# Reading a nanobody interface on a bathyarchaeal peptidase

The target is a peptidase, an enzyme that cuts peptide bonds, from Candidatus Bathyarchaeota; the stretch used here may be one domain of it. The binder is a nanobody. No binding has been measured for anything below: structures and effects alike are computed.

Target sequence: MYGKKASKWLYLRKHLIRIYSAYEVFQVKVYIKEEICQGILDFFKHIHPKEGILLLRGRKFKDGIIIEEVVIPPKALHGEGFSSFPIYMLPVDFSIVGLAHSHPSGALNPSPQDLNNFYGKIMMIACPPYTYKTLAFFSKKGEKIEYSLV

Starting nanobody: QVQLQESGGGLVQAGGSLRLSCTASGRTSSIKRMGWFRQAPGKDREFVAAILWEIGYSDNAGSVKGRFTISRDNAKNTVYLQMNSLKPEDTAVYYCAAGPTTRFRREEEFSYWGQGTQVTVSS

Co-folded model of the target and the binder:
């Protein structure tokens, strides 16, 4: 659909989205230390084509989170990929703000199974060639979250 | 567009404290972070501390960790550097800096600079 009808519908849709966002809790802003982000990408590249899983440690602020550290999960918790990772066995640790995993297949979006295994405030996914162009952060609903390097 | 004005510098004895202030004016909506650098005579300018304007996350250089605290007052467009347990080695001109990106430690990412305020720590 092109022309004025498409533009009018898009405007109305954007307006409704703006109203909806003002009604709901504000979105989490994601910050990650550059050295940590590069370390995650390097780790996933090193173990490729195996699927990697990392715990993201950081701090929560009123308007966002910052990722300051990565933790490698104990080998006993690793299974057949992220969707089977036993998040219910993780110790209570308020400094864990989310999980990161890799998609060696190259798909950057989370699967429904990935979202069913969501932990914390955000999910980070990276895929080949494991650069800043092939990573993303997602909400529990699977919506892409913008991030900033620190 | 952005002007930075430092205050609070001076002479203090070792072990003492000072609080530096830096107020931003002009087109301050572009500022994503503010911070402090210092330059001792004959040395390169070095990072001291910075704070993300929006969320208040901060980081300090290792040499001042535990002694200096950066904070902000968004309503006043002001950052503060509380300097405790001062040492003669902290003697320097302290520069306030601000920039439009979120990267903390890279001097080249700071677009706006104050004129500096002298801090002298006597033994």
């Amino acid at each position: 659909m092109y022309g004025k009808k498409a533009s009018k519908w898009l405007y109305l849709r954007k307006h409704l989205i703006r109203i909806y966002s003002a009604y709901e809790v504000f979105q989490v802003k994601v910050y990650i230390k550059e050295e940590i982000c590069q370390g995650i990408l390097d780790f996933f590249k090193h173990i490729h084509p195996k699927e990697g899983i990392l715990l993201l440690r950081g701090r929560k602020f009123k308007d966002g989170i910052i990722i300051e550290e990565v933790v490698i999960p104990p080998k006993a918790l690793h299974g057949e990929g992220f969707s089977s990772f036993p998040i219910y066995m993780l110790p209570v640790d308020f400094s864990i703000v989310g999980l990161a995993h890799s998609h060696p297949s190259g798909a950057l979006n989370p699967s429904p199974q990935d979202l069913n295994n969501f932990y914390g405030k955000i999910m980070m996914i990276a895929c080949p060639p494991y650069t800043y162009k092939t990573l993303a952060f997602f909400s529990k609903k699977g919506e892409k979250i913008e991030y900033s390097l620190v | 567009q952005v002007q930075l004005q430092e205050s609070g510098g001076g002479l203090v004895q070792a072990g003492g404290s000072l609080r530096l202030s830096c107020t931003a004016s002009g087109r301050t909506s572009s500022i994503k972070r503010m911070g402090w650098f210092r330059q001792a005579p004959g040395k390169d300018r070095e990072f001291v501390a910075a704070i993300l304007w929006e969320i208040g996350y901060s980081d300090n250089a290792g040499s001042v960790k535990g002694r200096f605290t950066i904070s902000r007052d968004n309503a006043k467009n002001t950052v503060y550097l509380q300097m405790n347990s001062l040492k003669p080695e902290d003697t320097a001109v302290y520069y306030c800096a601000a920039g439009p990106t979120t990267r903390f430690r890279r001097e080249e990412e700071f677009s706006y600079w104050g004129q500096g305020t002298q801090v002298t720590v006597s033994s």

Residues are counted sequentially along each chain, not by an antibody numbering scheme.

How does the starting design sit? It uses its second and third binding loops, CDR2 and CDR3. In CDR2, Leu52 lies against the target's Tyr31 and Val150, and Ile55 against Tyr31 and Phe61. Glu54 forms a salt bridge with the target's Lys29 and a hydrogen bond with Tyr31. Tyr57 covers Phe61 and Ile66 and hydrogen-bonds to Glu68. In CDR3, Thr102 touches Ser148 and hydrogen-bonds to the backbone of Leu149, while Arg103 and Arg106 both pair with the target's Glu34. The patch is therefore mixed: greasy in places, charged in others.

## Serine 111 to aspartate

Ser111 sits late in the nanobody's CDR3 and has no lasting contact with the target. Does changing serine 111 to aspartate reduce the binder's predicted affinity for the target?

No, the prediction leaves it about as it is, and the starting design remains the incumbent. Asp111 makes no lasting target contact either, which fits the flat result.

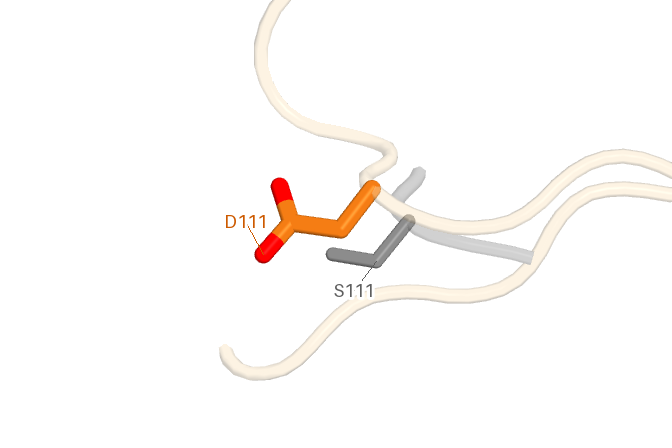
Close-up of serine 111 to aspartate, with the old side chain gray and the new one orange; target residues would be blue, but none is close enough to be drawn. Here and below, any dashes link polar atoms that lie close in one sampled model; the text follows the consensus of the predictions, so the two can differ.

## Serine 58 to threonine, arginine 103 to lysine, arginine 105 to tyrosine

In the incumbent, Ser58 in CDR2 and Arg105 in CDR3 have no steady target contact. Arg103 pairs with Glu34 and rests on Leu149. Is the variant with all three substitutions predicted to bind the target worse?

No, better, and it becomes the incumbent. Lys103 keeps the salt bridge with Glu34 and also reaches Val150. Tyr105 hydrogen-bonds to the target's Lys33 and lies against it and Val150; Thr58 only grazes Arg59. A likely contributor is that position 105 trades a positive charge near Lys33 for an aromatic ring, but the three substitutions cannot be separated.

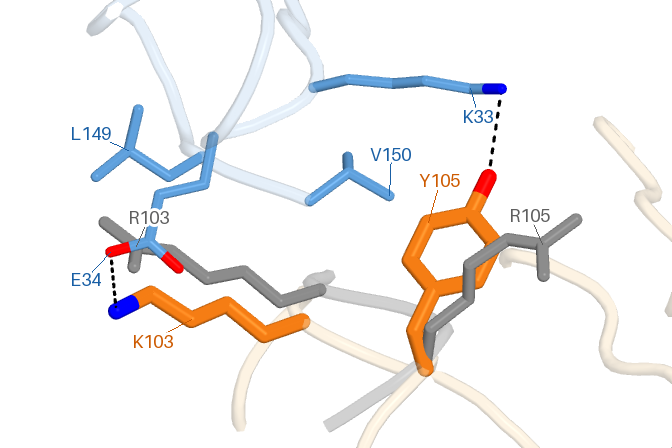
Close-up of arginine 103 to lysine and arginine 105 to tyrosine, the old binder laid onto the new pose, with the target's Lys33, Glu34, Leu149 and Val150.

## Serine 111 to aspartate, on the new incumbent

The same substitution now meets a changed CDR3, and Ser111 still has no steady target contact. Relative to the incumbent, does the serine 111 to aspartate variant lose or gain predicted affinity?

It gains, and aspartate 111 is carried forward. Asp111 again touches nothing on the target, so the contacts do not explain the gain, or why it is absent in the earlier background.

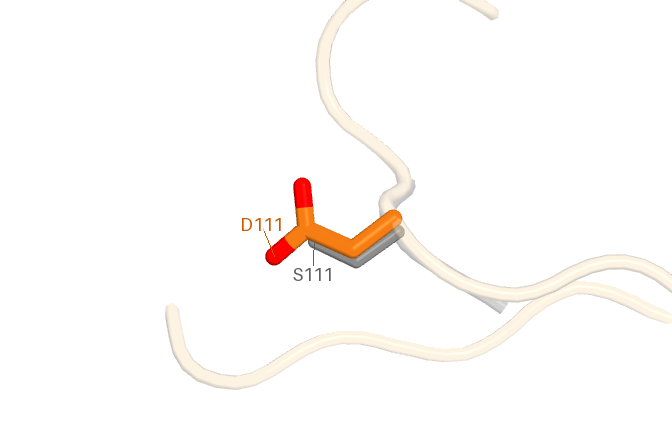
Close-up of serine 111 to aspartate in the later background, where no target residue is close enough to be drawn.

## Threonine 102 to tyrosine, lysine 103 to leucine, phenylalanine 104 to tryptophan

These are three neighbors in CDR3. In the incumbent, Thr102 touches Tyr31 and Ser148 and hydrogen-bonds to Leu149's backbone; Lys103 pairs with Glu34 and covers Leu149 and Val150; Phe104 lies on Val150. Does replacing all three reduce the predicted affinity for the target?

Yes, by a large margin, and the incumbent stays. The model offers no trustworthy placement of the new side chains. Leucine cannot form a salt bridge with Glu34, which may contribute, though the shares of the three are unknown.

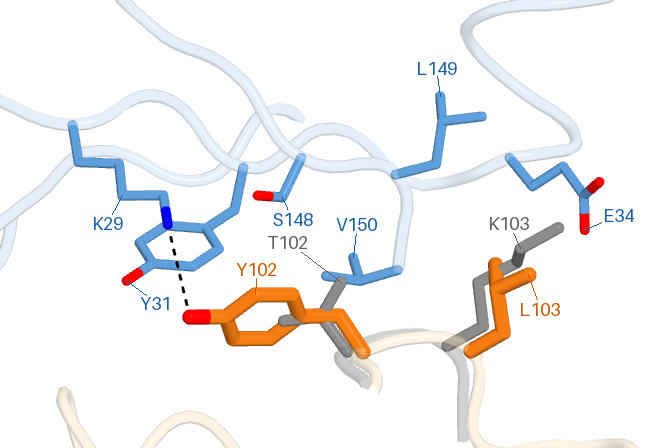
Close-up of threonine 102 to tyrosine and lysine 103 to leucine, with the target's Lys29, Tyr31, Glu34, Ser148, Leu149 and Val150.

## Threonine 102 to isoleucine

Here Thr102 changes alone, putting at stake its contacts with Tyr31 and Ser148 and its hydrogen bond to Leu149's backbone. Is the threonine 102 to isoleucine variant predicted to bind the target worse?

Yes, far worse, so threonine is kept. The binding pose is too uncertain to read new contacts from. Isoleucine is greasy and has no hydroxyl, so its side chain cannot make threonine's hydrogen bond, a probable part of the cost.

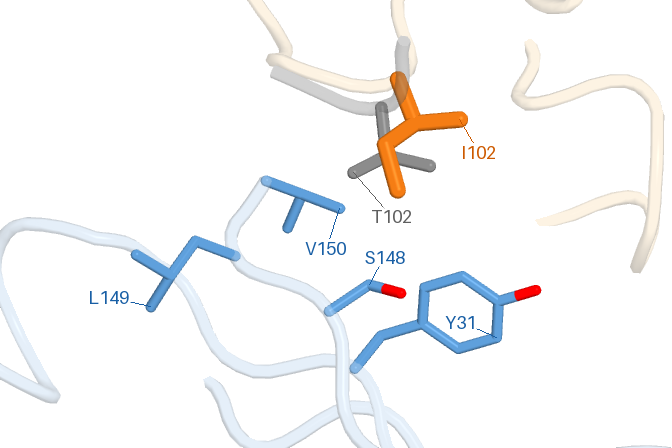
Close-up of threonine 102 to isoleucine, with the target's Tyr31, Ser148, Leu149 and Val150.

## Leucine 52 to tyrosine

Leu52, in CDR2, nestles against the target's Tyr31 and Val150. Which way does the leucine 52 to tyrosine variant go relative to the incumbent: does it lose or gain predicted affinity?

It loses a great deal, and leucine stays. No dependable pose emerges. Tyrosine is bulkier and more polar than leucine, and this small greasy contact may not accommodate it.

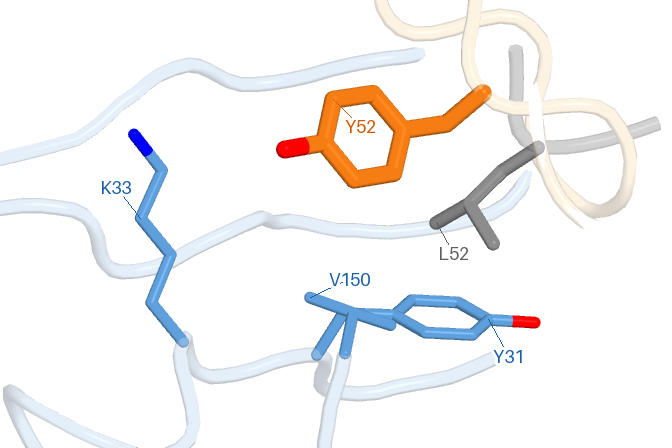
Close-up of leucine 52 to tyrosine, with the target's Tyr31, Lys33 and Val150.

## Tyrosine 57 to phenylalanine

Tyr57, also in CDR2, covers the target's Arg59, Phe61, Ile66 and Glu68, and hydrogen-bonds to Glu68. Phenylalanine keeps the ring but drops the hydroxyl. Does tyrosine 57 to phenylalanine reduce the predicted affinity?

Yes, it does, plainly though not drastically, and the incumbent stands. Phe57 touches the same four residues without the hydrogen bond to Glu68, and Thr58's backbone gains one to Arg59. The lost bond to Glu68 is the likeliest reason.

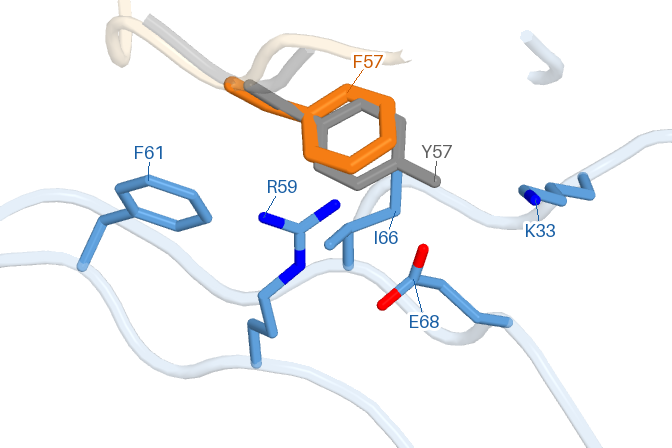
Close-up of tyrosine 57 to phenylalanine, with the target's Lys33, Arg59, Phe61, Ile66 and Glu68.

## Glycine 56 to aspartate, threonine 102 to tyrosine, phenylalanine 104 to asparagine

Gly56 only brushes the target's Phe61. Thr102 has its contacts with Tyr31 and Ser148 and its bond to Leu149's backbone, and Phe104 lies on Val150. Is the variant carrying these three substitutions predicted to bind worse?

Yes, much worse, and it is set aside. The new side chains cannot be placed with confidence. Polar asparagine is a poor match for greasy Val150, which may play a part, but the loss cannot be divided among the three.

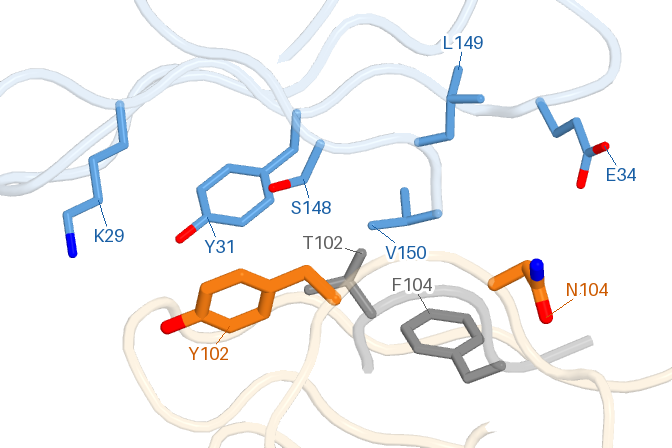
Close-up of threonine 102 to tyrosine and phenylalanine 104 to asparagine, with the target's Lys29, Tyr31, Glu34, Ser148, Leu149 and Val150.

## Leucine 52 to tyrosine, isoleucine 55 to tyrosine, tyrosine 105 to glutamine

Leu52 rests on Tyr31 and Val150, Ile55 on Tyr31, Phe61 and Asp63, and Tyr105 on Val150. With all three replaced, does the variant lose or gain predicted affinity relative to the incumbent?

It loses heavily, and the incumbent holds. The predicted pose is unreliable. Tyrosine 52 is already very costly alone, so this result says little about positions 55 and 105.

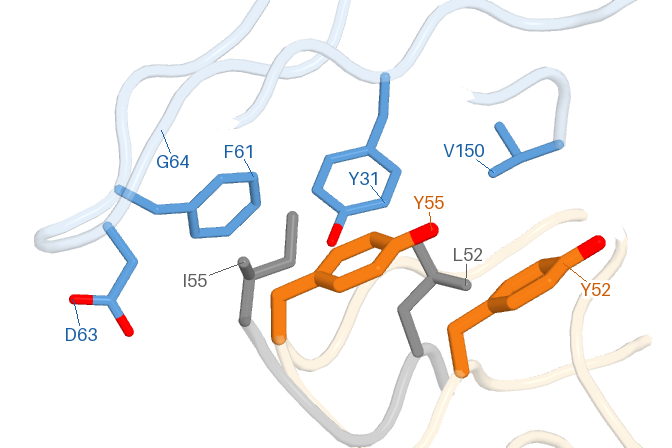
Close-up of leucine 52 to tyrosine and isoleucine 55 to tyrosine, with the target's Tyr31, Phe61, Asp63, Gly64 and Val150.

## Tyrosine 57 to arginine

Tyr57 returns, with its hydrogen bond to Glu68 and its cover over Arg59, Phe61 and Ile66. Arginine could in principle pair with Glu68. Does tyrosine 57 to arginine reduce the predicted affinity for the target?

Yes, severely, and tyrosine remains. No convincing pose shows an arginine–Glu68 pair. Arginine lacks the aromatic ring and brings a positive charge close to the target's Arg59, a plausible source of the trouble.

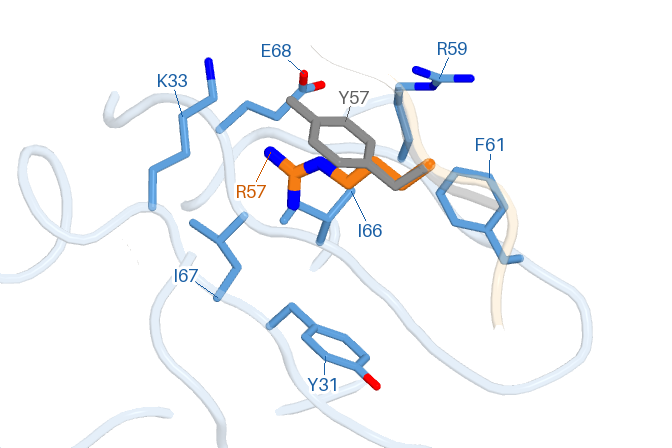
Close-up of tyrosine 57 to arginine, laid onto the earlier design's pose, with the target's Tyr31, Lys33, Arg59, Phe61, Ile66, Ile67 and Glu68.

## Tyrosine 57 to arginine, aspartate 59 to tyrosine, arginine 106 to lysine

Besides Tyr57, this variant alters Asp59, which pairs with the target's Lys33, and Arg106, which pairs with Glu34. Is it predicted to bind the target worse than the incumbent?

Yes, far worse, so none of it is kept. The new contacts cannot be read reliably. Arginine 57 is harmful by itself; tyrosine 59 also gives up the charge that pairs with Lys33, but its share is unknown.

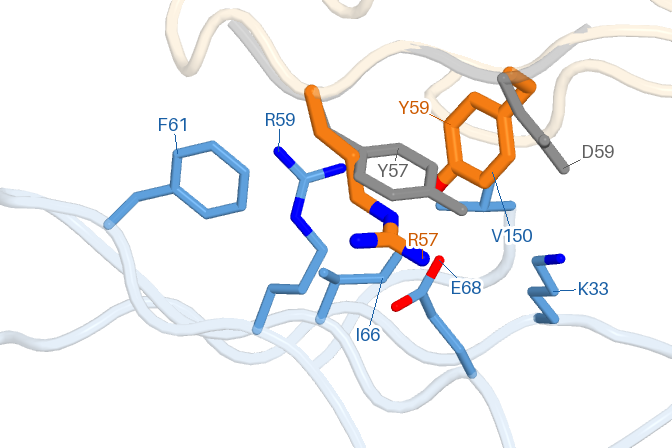
Close-up of tyrosine 57 to arginine and aspartate 59 to tyrosine, laid onto the earlier design's pose, with the target's Lys33, Arg59, Phe61, Ile66, Glu68 and Val150.

## Proline 100 to leucine, lysine 103 to arginine, tyrosine 105 to arginine

Pro100 has no steady target contact. Lys103 pairs with Glu34 and covers Leu149 and Val150, and Tyr105 lies on Val150. Does this variant lose or gain predicted affinity relative to the incumbent?

It loses a great deal, and the incumbent survives. Arg103 keeps the salt bridge with Glu34 and the cover over Leu149 and Val150, and Leu100 touches nothing. Arg105 loses Val150, and Asp59 loses its salt bridge with Lys33. A positive charge at 105 may sit badly near Lys33, though the other two substitutions could also contribute.

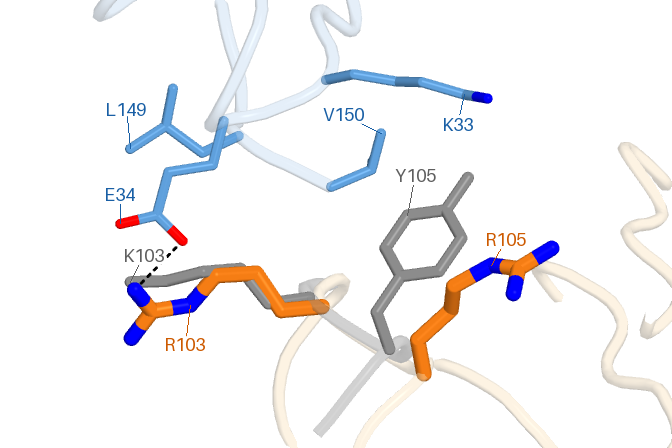
Close-up of lysine 103 to arginine and tyrosine 105 to arginine, with the target's Lys33, Glu34, Leu149 and Val150.

## Tyrosine 57 to methionine

Methionine is greasy like phenylalanine, but flexible and without a ring. It replaces the Tyr57 that covers Arg59, Phe61 and Ile66 and bonds to Glu68. Does tyrosine 57 to methionine reduce the predicted affinity?

Yes, by a wide margin, and tyrosine stays. No firm pose is available. Since phenylalanine costs less here, the ring itself probably matters, beyond the hydrogen bond.

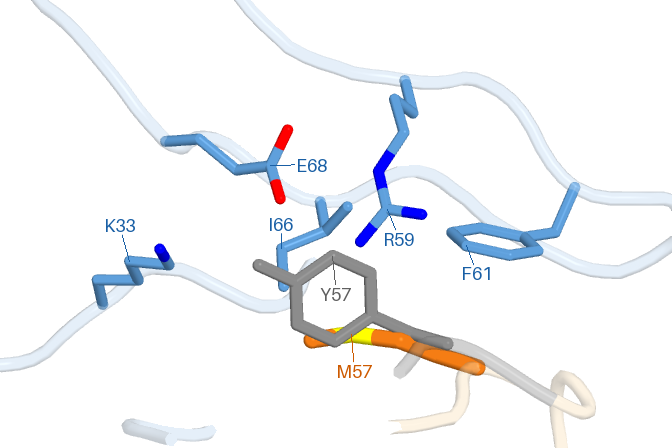
Close-up of tyrosine 57 to methionine, with the target's Lys33, Arg59, Phe61, Ile66 and Glu68.

## Isoleucine 55 to leucine, threonine 102 to valine, arginine 106 to glycine

Ile55 touches Tyr31, Phe61 and Asp63; Thr102 hydrogen-bonds to Leu149's backbone; Arg106 pairs with Glu34. Is the variant with these three substitutions predicted to bind worse?

Yes, far worse, and the incumbent is unchanged. Its pose cannot be trusted. Valine lacks threonine's hydroxyl and glycine lacks arginine's charge, so two polar links are probably lost, in unknown proportion.

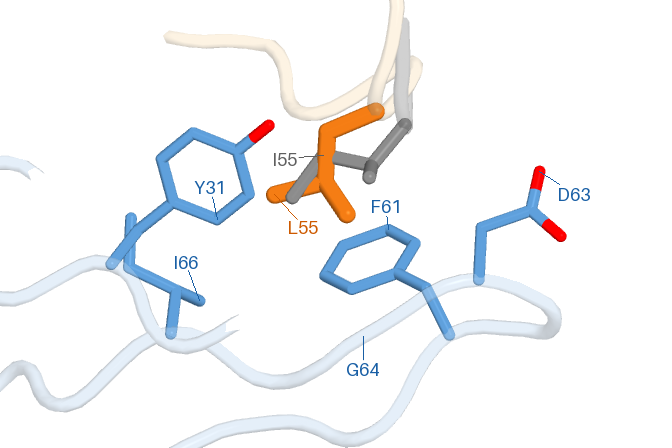
Close-up of isoleucine 55 to leucine, with the target's Tyr31, Phe61, Asp63, Gly64 and Ile66.

## Arginine 33 to alanine

Arg33 is in CDR1, the first binding loop, and has no steady target contact. Does the arginine 33 to alanine variant lose or gain predicted affinity relative to the incumbent?

It gains, and it becomes the incumbent. Ala33 makes no steady target contact either, so the contacts leave the improvement unexplained.

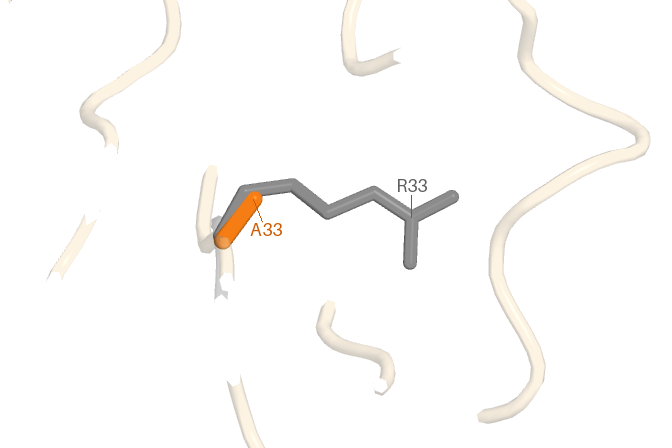
Close-up of arginine 33 to alanine, where no target residue is close enough to be drawn.

## Phenylalanine 104 to tryptophan

Phe104 lies against the target's Val150. Tryptophan is also aromatic, but larger. Does phenylalanine 104 to tryptophan reduce the binder's predicted affinity?

Yes, drastically, so phenylalanine is kept. Trp104 has no steady target contact, and nearby Thr102 loses Ser148, Lys103 loses Leu149 and Tyr105 loses Val150. The larger ring system probably does not fit and disturbs its neighbors.

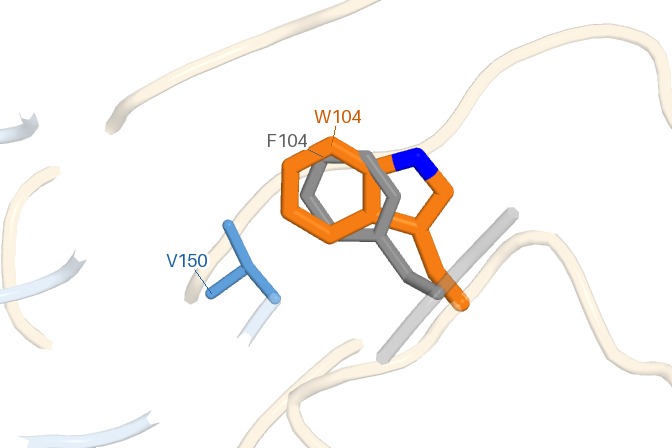
Close-up of phenylalanine 104 to tryptophan, with the target's Val150.

## The best design

The overall best is the incumbent with alanine 33, threonine 58, lysine 103, tyrosine 105 and aspartate 111. It is predicted to bind far better than the starting design, through a confidently modelled interface.

Final nanobody: QVQLQESGGGLVQAGGSLRLSCTASGRTSSIKAMGWFRQAPGKDREFVAAILWEIGYTDNAGSVKGRFTISRDNAKNTVYLQMNSLKPEDTAVYYCAAGPTTKFYREEEFDYWGQGTQVTVSS

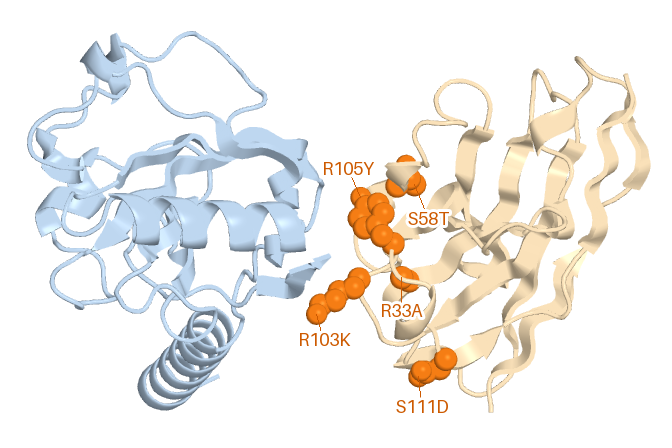
The whole final complex, target pale blue and binder pale orange, with the side chains that differ from the start as orange spheres.

## What this target wants from a binder

The predictions favor a nanobody that matches the patch's mixed character. In CDR2, position 52 wants leucine against the target's Tyr31, and tyrosine is to be avoided. Isoleucine 55 serves Tyr31 and Phe61, though its replacements are tried only in company. Position 57 wants tyrosine: phenylalanine is the milder loss, methionine and arginine the severe ones. Glutamate 54 and aspartate 59 supply negative charge for Lys29 and Lys33; the first is never varied and the second never alone.

In CDR3, position 102 wants threonine's small, hydrogen-bonding side chain, not isoleucine. Position 103 suits a positive charge facing Glu34, and lysine and arginine both keep that pairing. Position 104 wants phenylalanine, not tryptophan. Tyrosine at 105 and arginine at 106 look favorable, with the evidence coming only from combined substitutions.

Finally, alanine 33 and aspartate 111 are predicted to help without touching the target, the latter only in the later background. Positions away from the contact are worth testing, and worth retesting when the background changes.